The surface that this binder covered on the ribosomal protein L18AE was made of loops and a short stretch of helix. It offered a leucine, a proline, several serines and some exposed backbone, flanked by positively charged side chains. The binder was a helical miniprotein of 86 residues.

The target had this sequence: MPHPTGPTDPNTEALIKAMKKKKEKFYLNLARHLAKSARSKVPVNVTKIGKFANNEPVAVPGKVLGSGEIKKPVVVYALSFSKSARRKITASGGKCLPLQDVDKKARIMI

The binder started from this one: HHHHGSEEARRERLQEIAGEMEYVADVMKDPPGKALEDVVEALYSGDEEEARRKFRETMREHGQDDMQSFRLLQRLMREYMRVAAQ

A model of the two together, with the target as the first chain:
Amino acid sequence: MPHPTGPTDPNTEALIKAMKKKKEKFYLNLARHLAKSARSKVPVNVTKIGKFANNEPVAVPGKVLGSGEIKKPVVVYALSFSKSARRKITASGGKCLPLQDVDKKARIMI
Amino acid sequence: HHHHGSEEARRERLQEIAGEMEYVADVMKDPPGKALEDVVEALYSGDEEEARRKFRETMREHGQDDMQSFRLLQRLMREYMRVAAQ
Repeated sequence: MPHPTGPTDPNTEALIKAMKKKKEKFYLNLARHLAKSARSKVPVNVTKIGKFANNEPVAVPGKVLGSGEIKKPVVVYALSFSKSARRKITASGGKCLPLQDVDKKARIMI
Repeated sequence: HHHHGSEEARRERLQEIAGEMEYVADVMKDPPGKALEDVVEALYSGDEEEARRKFRETMREHGQDDMQSFRLLQRLMREYMRVAAQ
């Protein structure tokens, strides 16, 4: 029996299914990464977003944490953001958006 | 690299320790994990007194629920304060 706090919750499973239904390369690829990220629970820190963002929105198939610095405005889609990550991204002029609303022009960042 | 600074290195180390605490809090079950968000925010902001106060409150309220994680958090908090005092 899976325990209730495991890496895969019902909301994440529903999002994966919704993305697969779109049958477009971007969403299929994002769903694949999302399934791996939910299983591994490997978060992305704001420092990586700030360093590697390339003037495009960023899609994180997981949680964003607040370690390090981000000094430019980045639109970030993710499953969730820690309080610190949300503060730092917003303070730099960026946006924190839910992953279900992802713009397919976004770069997937793991 | 800058570098001159034991000050910049110190600031980076403080961010790293706070980030390690944030990671521990993220993998903990709620409510303990959720309750630690204010502690982590205080650490990222350099508000040492608020961080200590909130951590003591959180430990009093939830420390028995996950003693192993809170033991690690206590070690990280002590290291944070040691580095901050340099």

All the structures and outcomes I describe were computed, and none was confirmed by experiment.

Let me walk you across the starting interface. On the binder's first helix, Gln15 hydrogen-bonded to the target's Lys88, while Glu22 lay against Leu65 and hydrogen-bonded to Ser82 and the backbone of Gly66. Binder Tyr23 rested on Pro43 and Leu65, and binder Asp26 touched Leu65 and formed a salt bridge with Lys63.

On the second helix, Asp38 paired with the target's Lys83, Glu41 engaged its Lys83, Ser84 and Arg87, and Tyr44 covered its Gly66, Ser67 and Ser84. Each variant was made from, and compared with, the best design so far, which I will call the template.

The first variant, Y44Q, was predicted to bind far worse. Besides covering three small target residues, the tyrosine had hydrogen-bonded to the backbone of Ser67. With glutamine, the binder could not be placed reliably on the target. Glutamine can make hydrogen bonds too, so the missing ring was a plausible cause.

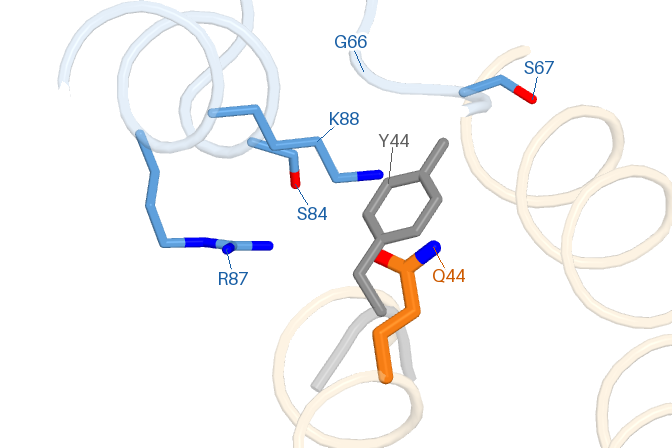
Y44Q laid onto the template's pose, with the old side chain gray, the new one orange, and target residues including Gly66, Ser67 and Ser84 blue. Dashes in these pictures mark polar contacts in a single prediction; the text goes by what most predictions agree on, which may be fewer bonds.

Y44W was predicted to bind worse, though the drop was smaller than with glutamine. Its position on the target was also uncertain, so I have no new contacts to describe. Tryptophan may have supplied some of the tyrosine's flat surface without matching its shape or its bond to the target's Ser67.

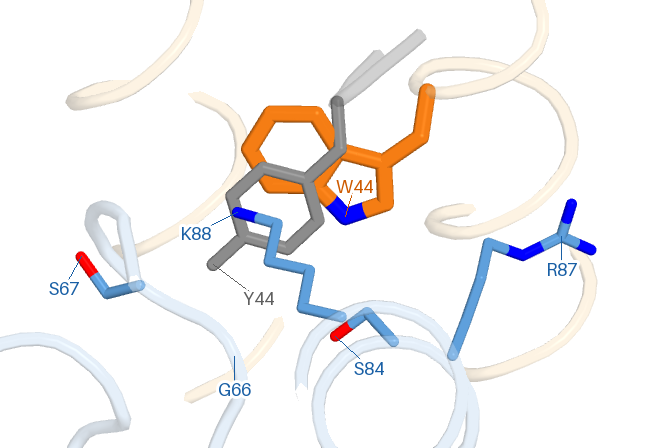
Y44W beside the target's Gly66, Ser67 and Ser84.

Y44T was computed to be strongly unfavorable, and no dependable complex emerged. Threonine retained a hydroxyl, but on a short, branched side chain that probably could neither reach the target's Ser67 backbone nor cover Gly66 and Ser84.

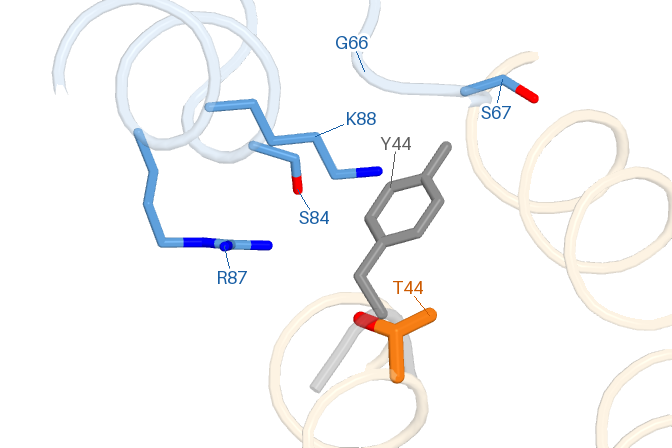
Y44T on the template's pose, near target residues Gly66, Ser67 and Ser84.

On the first helix, E22K with D26A was predicted to be severely damaging. Glu22 had bonded to the target's Gly66 and Ser82, and Asp26 had paired with its Lys63. Without them, the binder had no clear placement. Removing two acids and adding a lysine plausibly suited this basic surface poorly, but the pair did not tell us how much each change mattered.

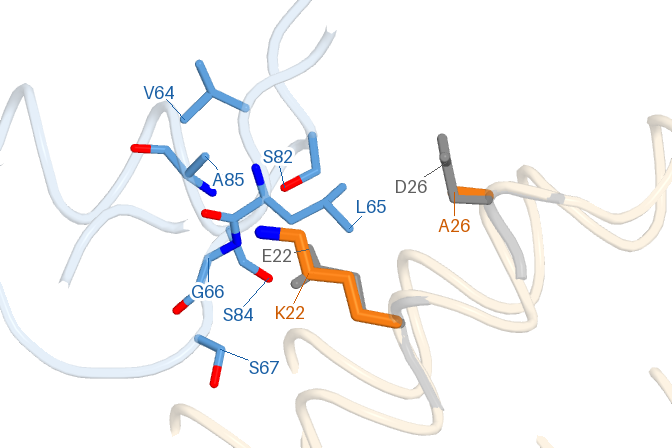
E22K and D26A overlaid on the template's pose, with the target's Leu65, Gly66 and Ser82.

The Y44H variant was expected to be a much weaker binder, and its contacts could not be assigned. Histidine is aromatic, but smaller and more polar than tyrosine. Apparently, having a ring was not enough for the patch around the target's Gly66.

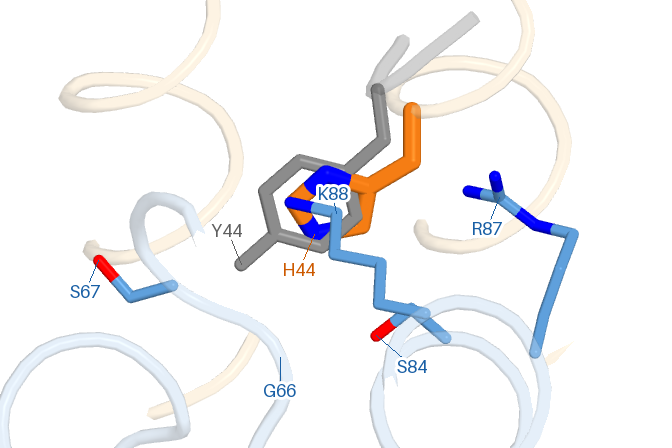
Y44H with target residues Gly66, Ser67 and Ser84.

Y44R was predicted to be highly deleterious. No trustworthy arrangement replaced the tyrosine's contacts. Arginine has a flat end group, but it sits on a flexible chain and would have brought positive charge near the target's Arg87 and Lys88, which may have compounded the loss of the ring.

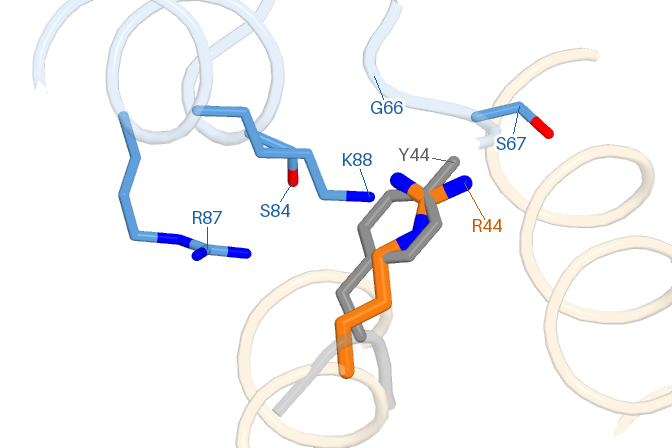
Y44R on the template's pose, with the target's Ser84, Arg87 and Lys88.

The combination of E22M and D38W was predicted to bind far worse, and how it sat on the target was unclear. Methionine could in principle lie against the target's Leu65, but could not reproduce the glutamate's hydrogen bonds. Tryptophan could not preserve the salt bridge from binder Asp38 to Lys83. Either loss, or both, might have been responsible.

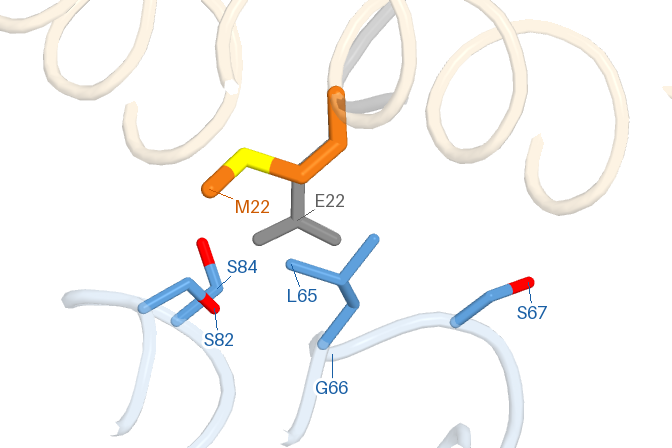
E22M superimposed on the template's pose, near the target's Leu65, Gly66 and Ser82.

Y44K was computed to be very unfavorable, again without a reliable complex. Lysine offered a slender, positively charged chain where a broad ring had covered the target's Gly66 and Ser84. Since uncharged replacements had also fared poorly, I would not blame the charge alone.

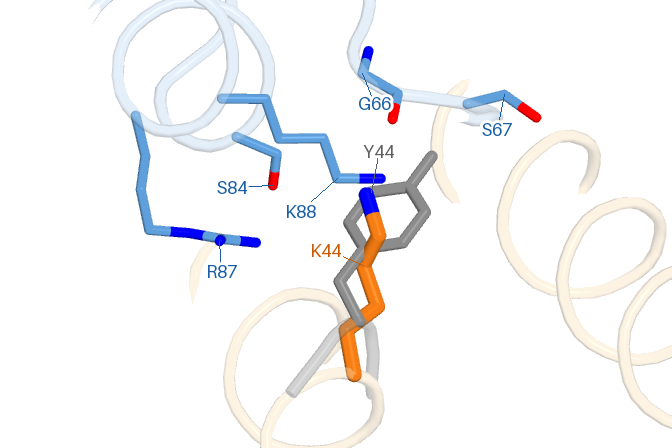
Y44K laid onto the template's pose, with target residues Gly66, Ser84, Arg87 and Lys88.

D26G together with E37V was expected to give a much weaker binder. Asp26 had contacted the target's Lys63 and Leu65, whereas Glu37 had only grazed its Lys83. The variant's contacts were uncertain. It lost two negative charges, and glycine and valine are both less comfortable in a helix than the residues they replaced, so the cost could have come from the interface or the fold.

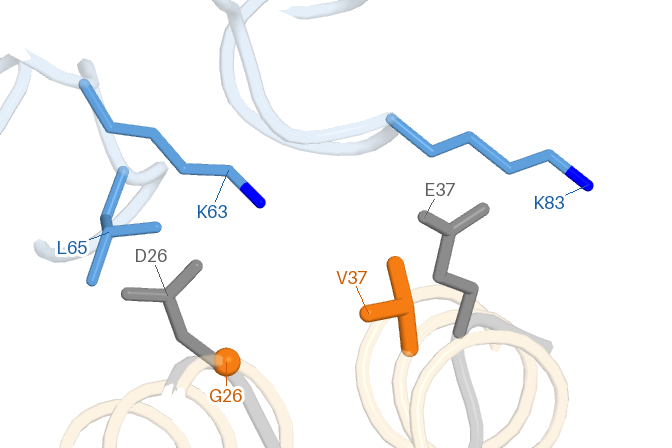
D26G and E37V on the template's pose, beside the target's Lys63, Leu65 and Lys83.

E22R, made alone, was predicted to be severely damaging, and the binder found no well-defined position. Glutamate can accept hydrogen bonds from backbone amides and serine hydroxyls, while the arginine side chain is a donor. It was probably a poor partner for the target's Gly66 and Ser82, as well as being larger and opposite in charge.

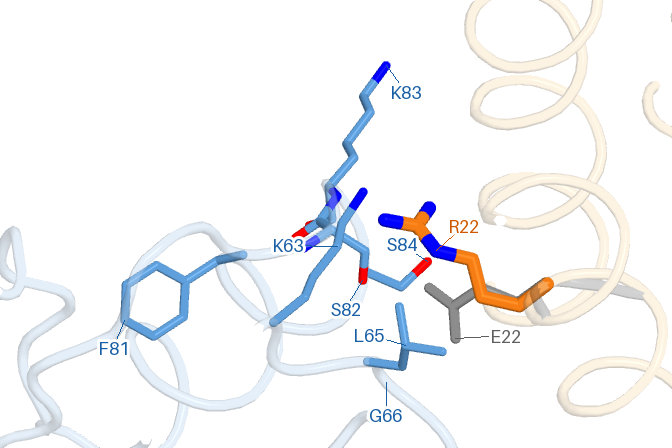
E22R overlaid on the template's pose, among target residues Lys63, Gly66, Ser82 and Lys83.

G19Y was predicted to bind far worse. The binder's Gly19 had made only glancing contact with the target's Ser67, and the tyrosine variant could not be placed with confidence. My reading is that there was too little room for a ring, although no modelled contact established that. A position can contribute little and still need to stay small.

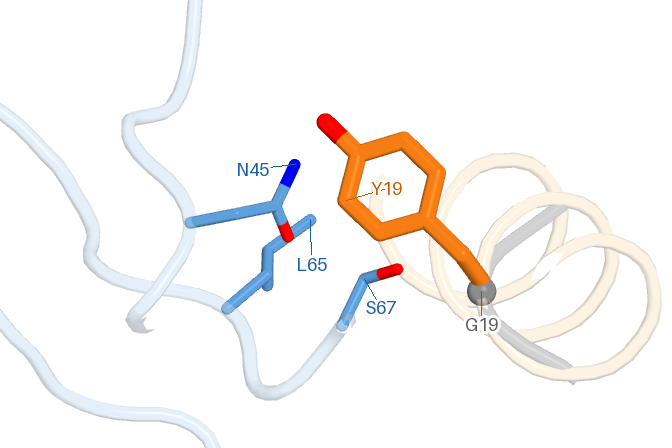
G19Y on the template's pose, near the target's Asn45, Leu65 and Ser67.

E22A was predicted to be highly deleterious, with no dependable placement. Notice that alanine added neither bulk nor positive charge. Simply losing the glutamate, with its bonds to the target's Gly66 and Ser82 and its contact with Leu65, seemed sufficient, and that reading fit every variant at this position.

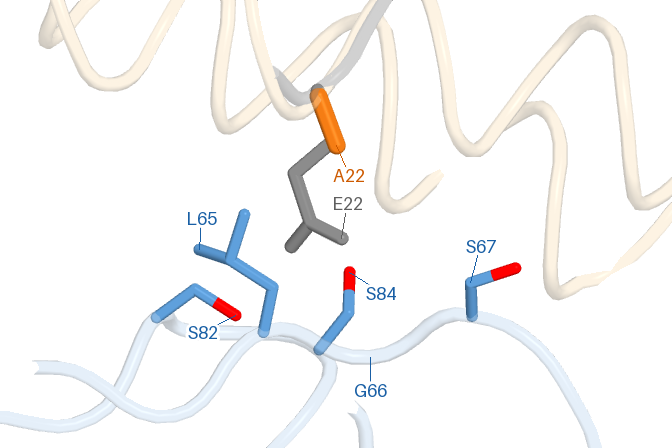
E22A superimposed on the template's pose, with target residues Leu65, Gly66 and Ser82.

D38W with E41I was computed to be strongly unfavorable. Binder Asp38 had paired with Lys83, and binder Glu41 had paired with Arg87 while hydrogen-bonding to both the side chain and backbone of Ser84. The new contacts were unresolved, but neither hydrophobic replacement could form a salt bridge. Neither change was tested alone, so I cannot divide the cost.

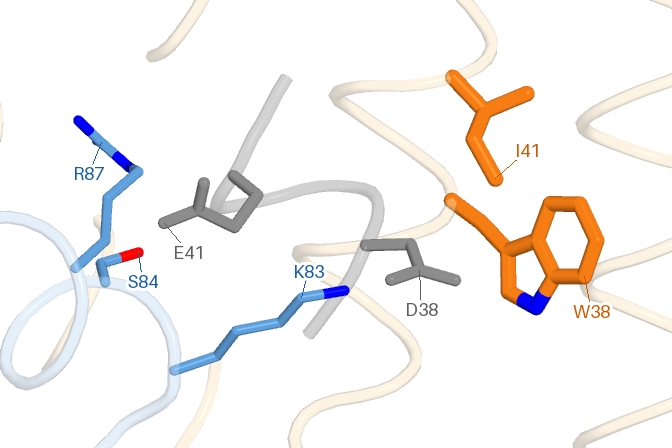
D38W and E41I on the template's pose, facing the target's Lys83, Ser84 and Arg87.

Q15R combined with Y44Q was predicted to bind far worse, and gave no reliable interface. Gln15 had hydrogen-bonded to the target's Lys88, an unlikely partner for arginine. However, Y44Q had already been very damaging alone, so this variant said little about position 15.

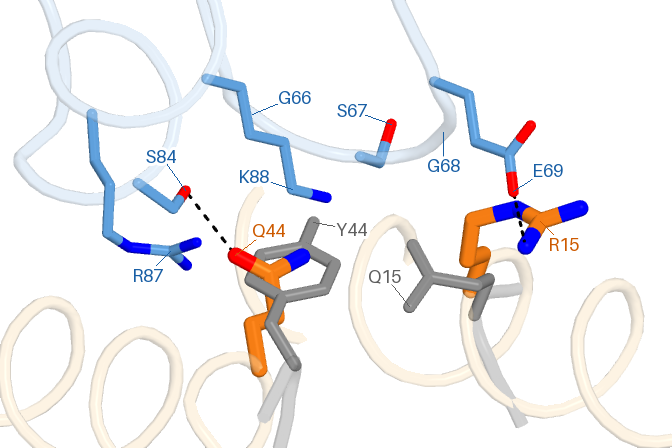
Q15R and Y44Q with the target's Gly66, Ser67, Ser84 and Lys88.

S45Q was predicted to be advantageous. Both the old serine and the new glutamine only brushed the target's Arg87, and binder Glu41 lost its hydrogen bond to the backbone of Ser84. The contacts therefore did not explain the gain, though glutamine's greater preference for helices may have helped. This variant became the template.

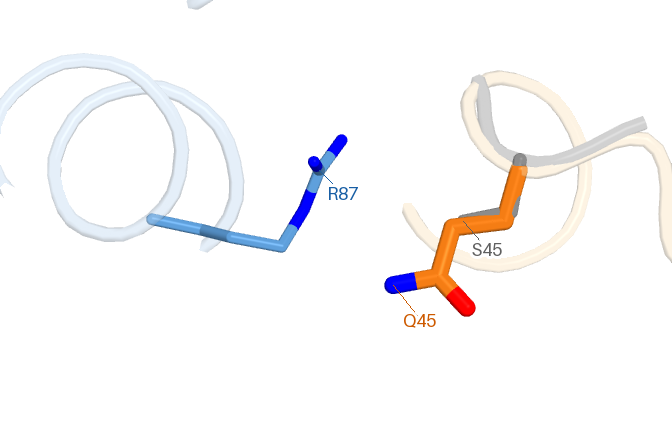
S45Q beside the target's Arg87.

On that template, D26S was predicted to bind far better. Here Asp26 had formed salt bridges with the target's Lys41 and Lys63. Serine gave up both, but stayed in contact with Lys63 and Leu65. Elsewhere, binder Glu37 gained a contact with Ser82 and a hydrogen bond to the backbone of Lys83, while binder Gln15 lost its bond to Lys88. Perhaps the smaller residue allowed the helices to settle differently, bringing Glu37 into play. The change was carried forward with S45Q.

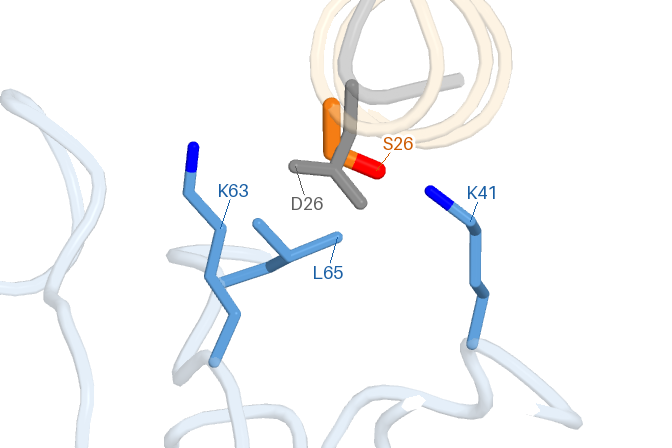
D26S with target residues Lys41, Lys63 and Leu65.

V27Q with M67P was predicted to be beneficial. Val27 had rested against the target's Lys41, and glutamine instead hydrogen-bonded to that residue's backbone. Position 67, in the binder's fourth helix, made no consistent target contact as either methionine or proline. Binder Glu41 also lost its packing against Ser84. The new hydrogen bond was the more direct explanation, but an effect of proline on the fold could not be excluded. Both changes were kept.

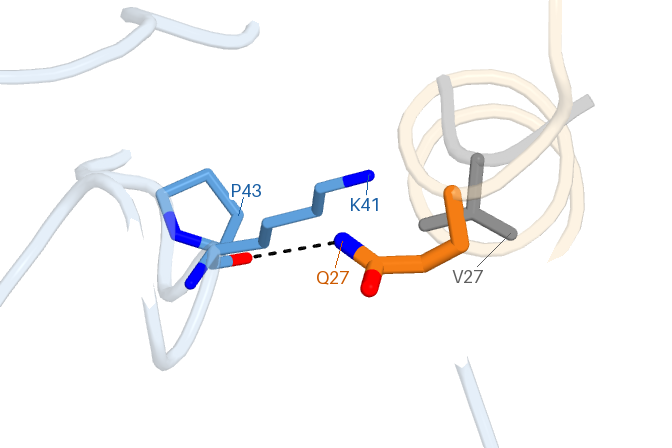
V27Q near the target's Lys41 and Pro43.

The best design overall thus carried D26S, V27Q, S45Q and M67P. It was predicted to bind far better than the start, with a confidently modelled interface.

Its sequence was: HHHHGSEEARRERLQEIAGEMEYVASQMKDPPGKALEDVVEALYQGDEEEARRKFRETMREHGQDDPQSFRLLQRLMREYMRVAAQ

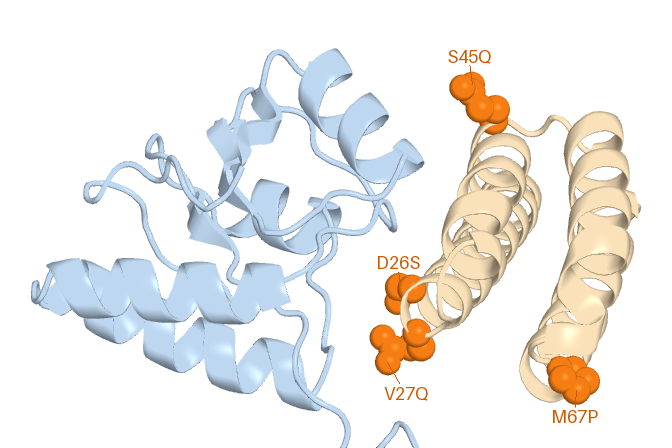
The whole final complex, with the target pale blue, the binder pale orange, and the side chains that differ from the start as orange spheres.

So what did this target want from a binder? The predictions most clearly favored glutamate at binder position 22 and tyrosine at 44. In the final complex, Glu22 lay on the target's Leu65 and bonded to Ser82 and the backbone of Gly66 and Ser67, while Tyr44 covered Gly66 and Ser84 and bonded to the Ser67 backbone. Around them, the binder's Glu37, Asp38 and Glu41 paired with Lys63, Lys83 and Arg87, respectively, although these acids were only ever changed in combinations. Binder Tyr23 provided a ring against Pro43.

The predictions also favored a small serine at 26 against the target's Leu65, a glutamine at 45 that ended up against Arg87, and, in company with M67P, a glutamine at 27 reaching the Lys41 backbone. They disfavored replacing Glu22 or Tyr44, putting a large ring at 19, and trading the second helix's interface acids for hydrophobic residues. Yet even on this basic surface, an acid was not always preferred: at position 26, serine was predicted to bind far better than an aspartate that made salt bridges.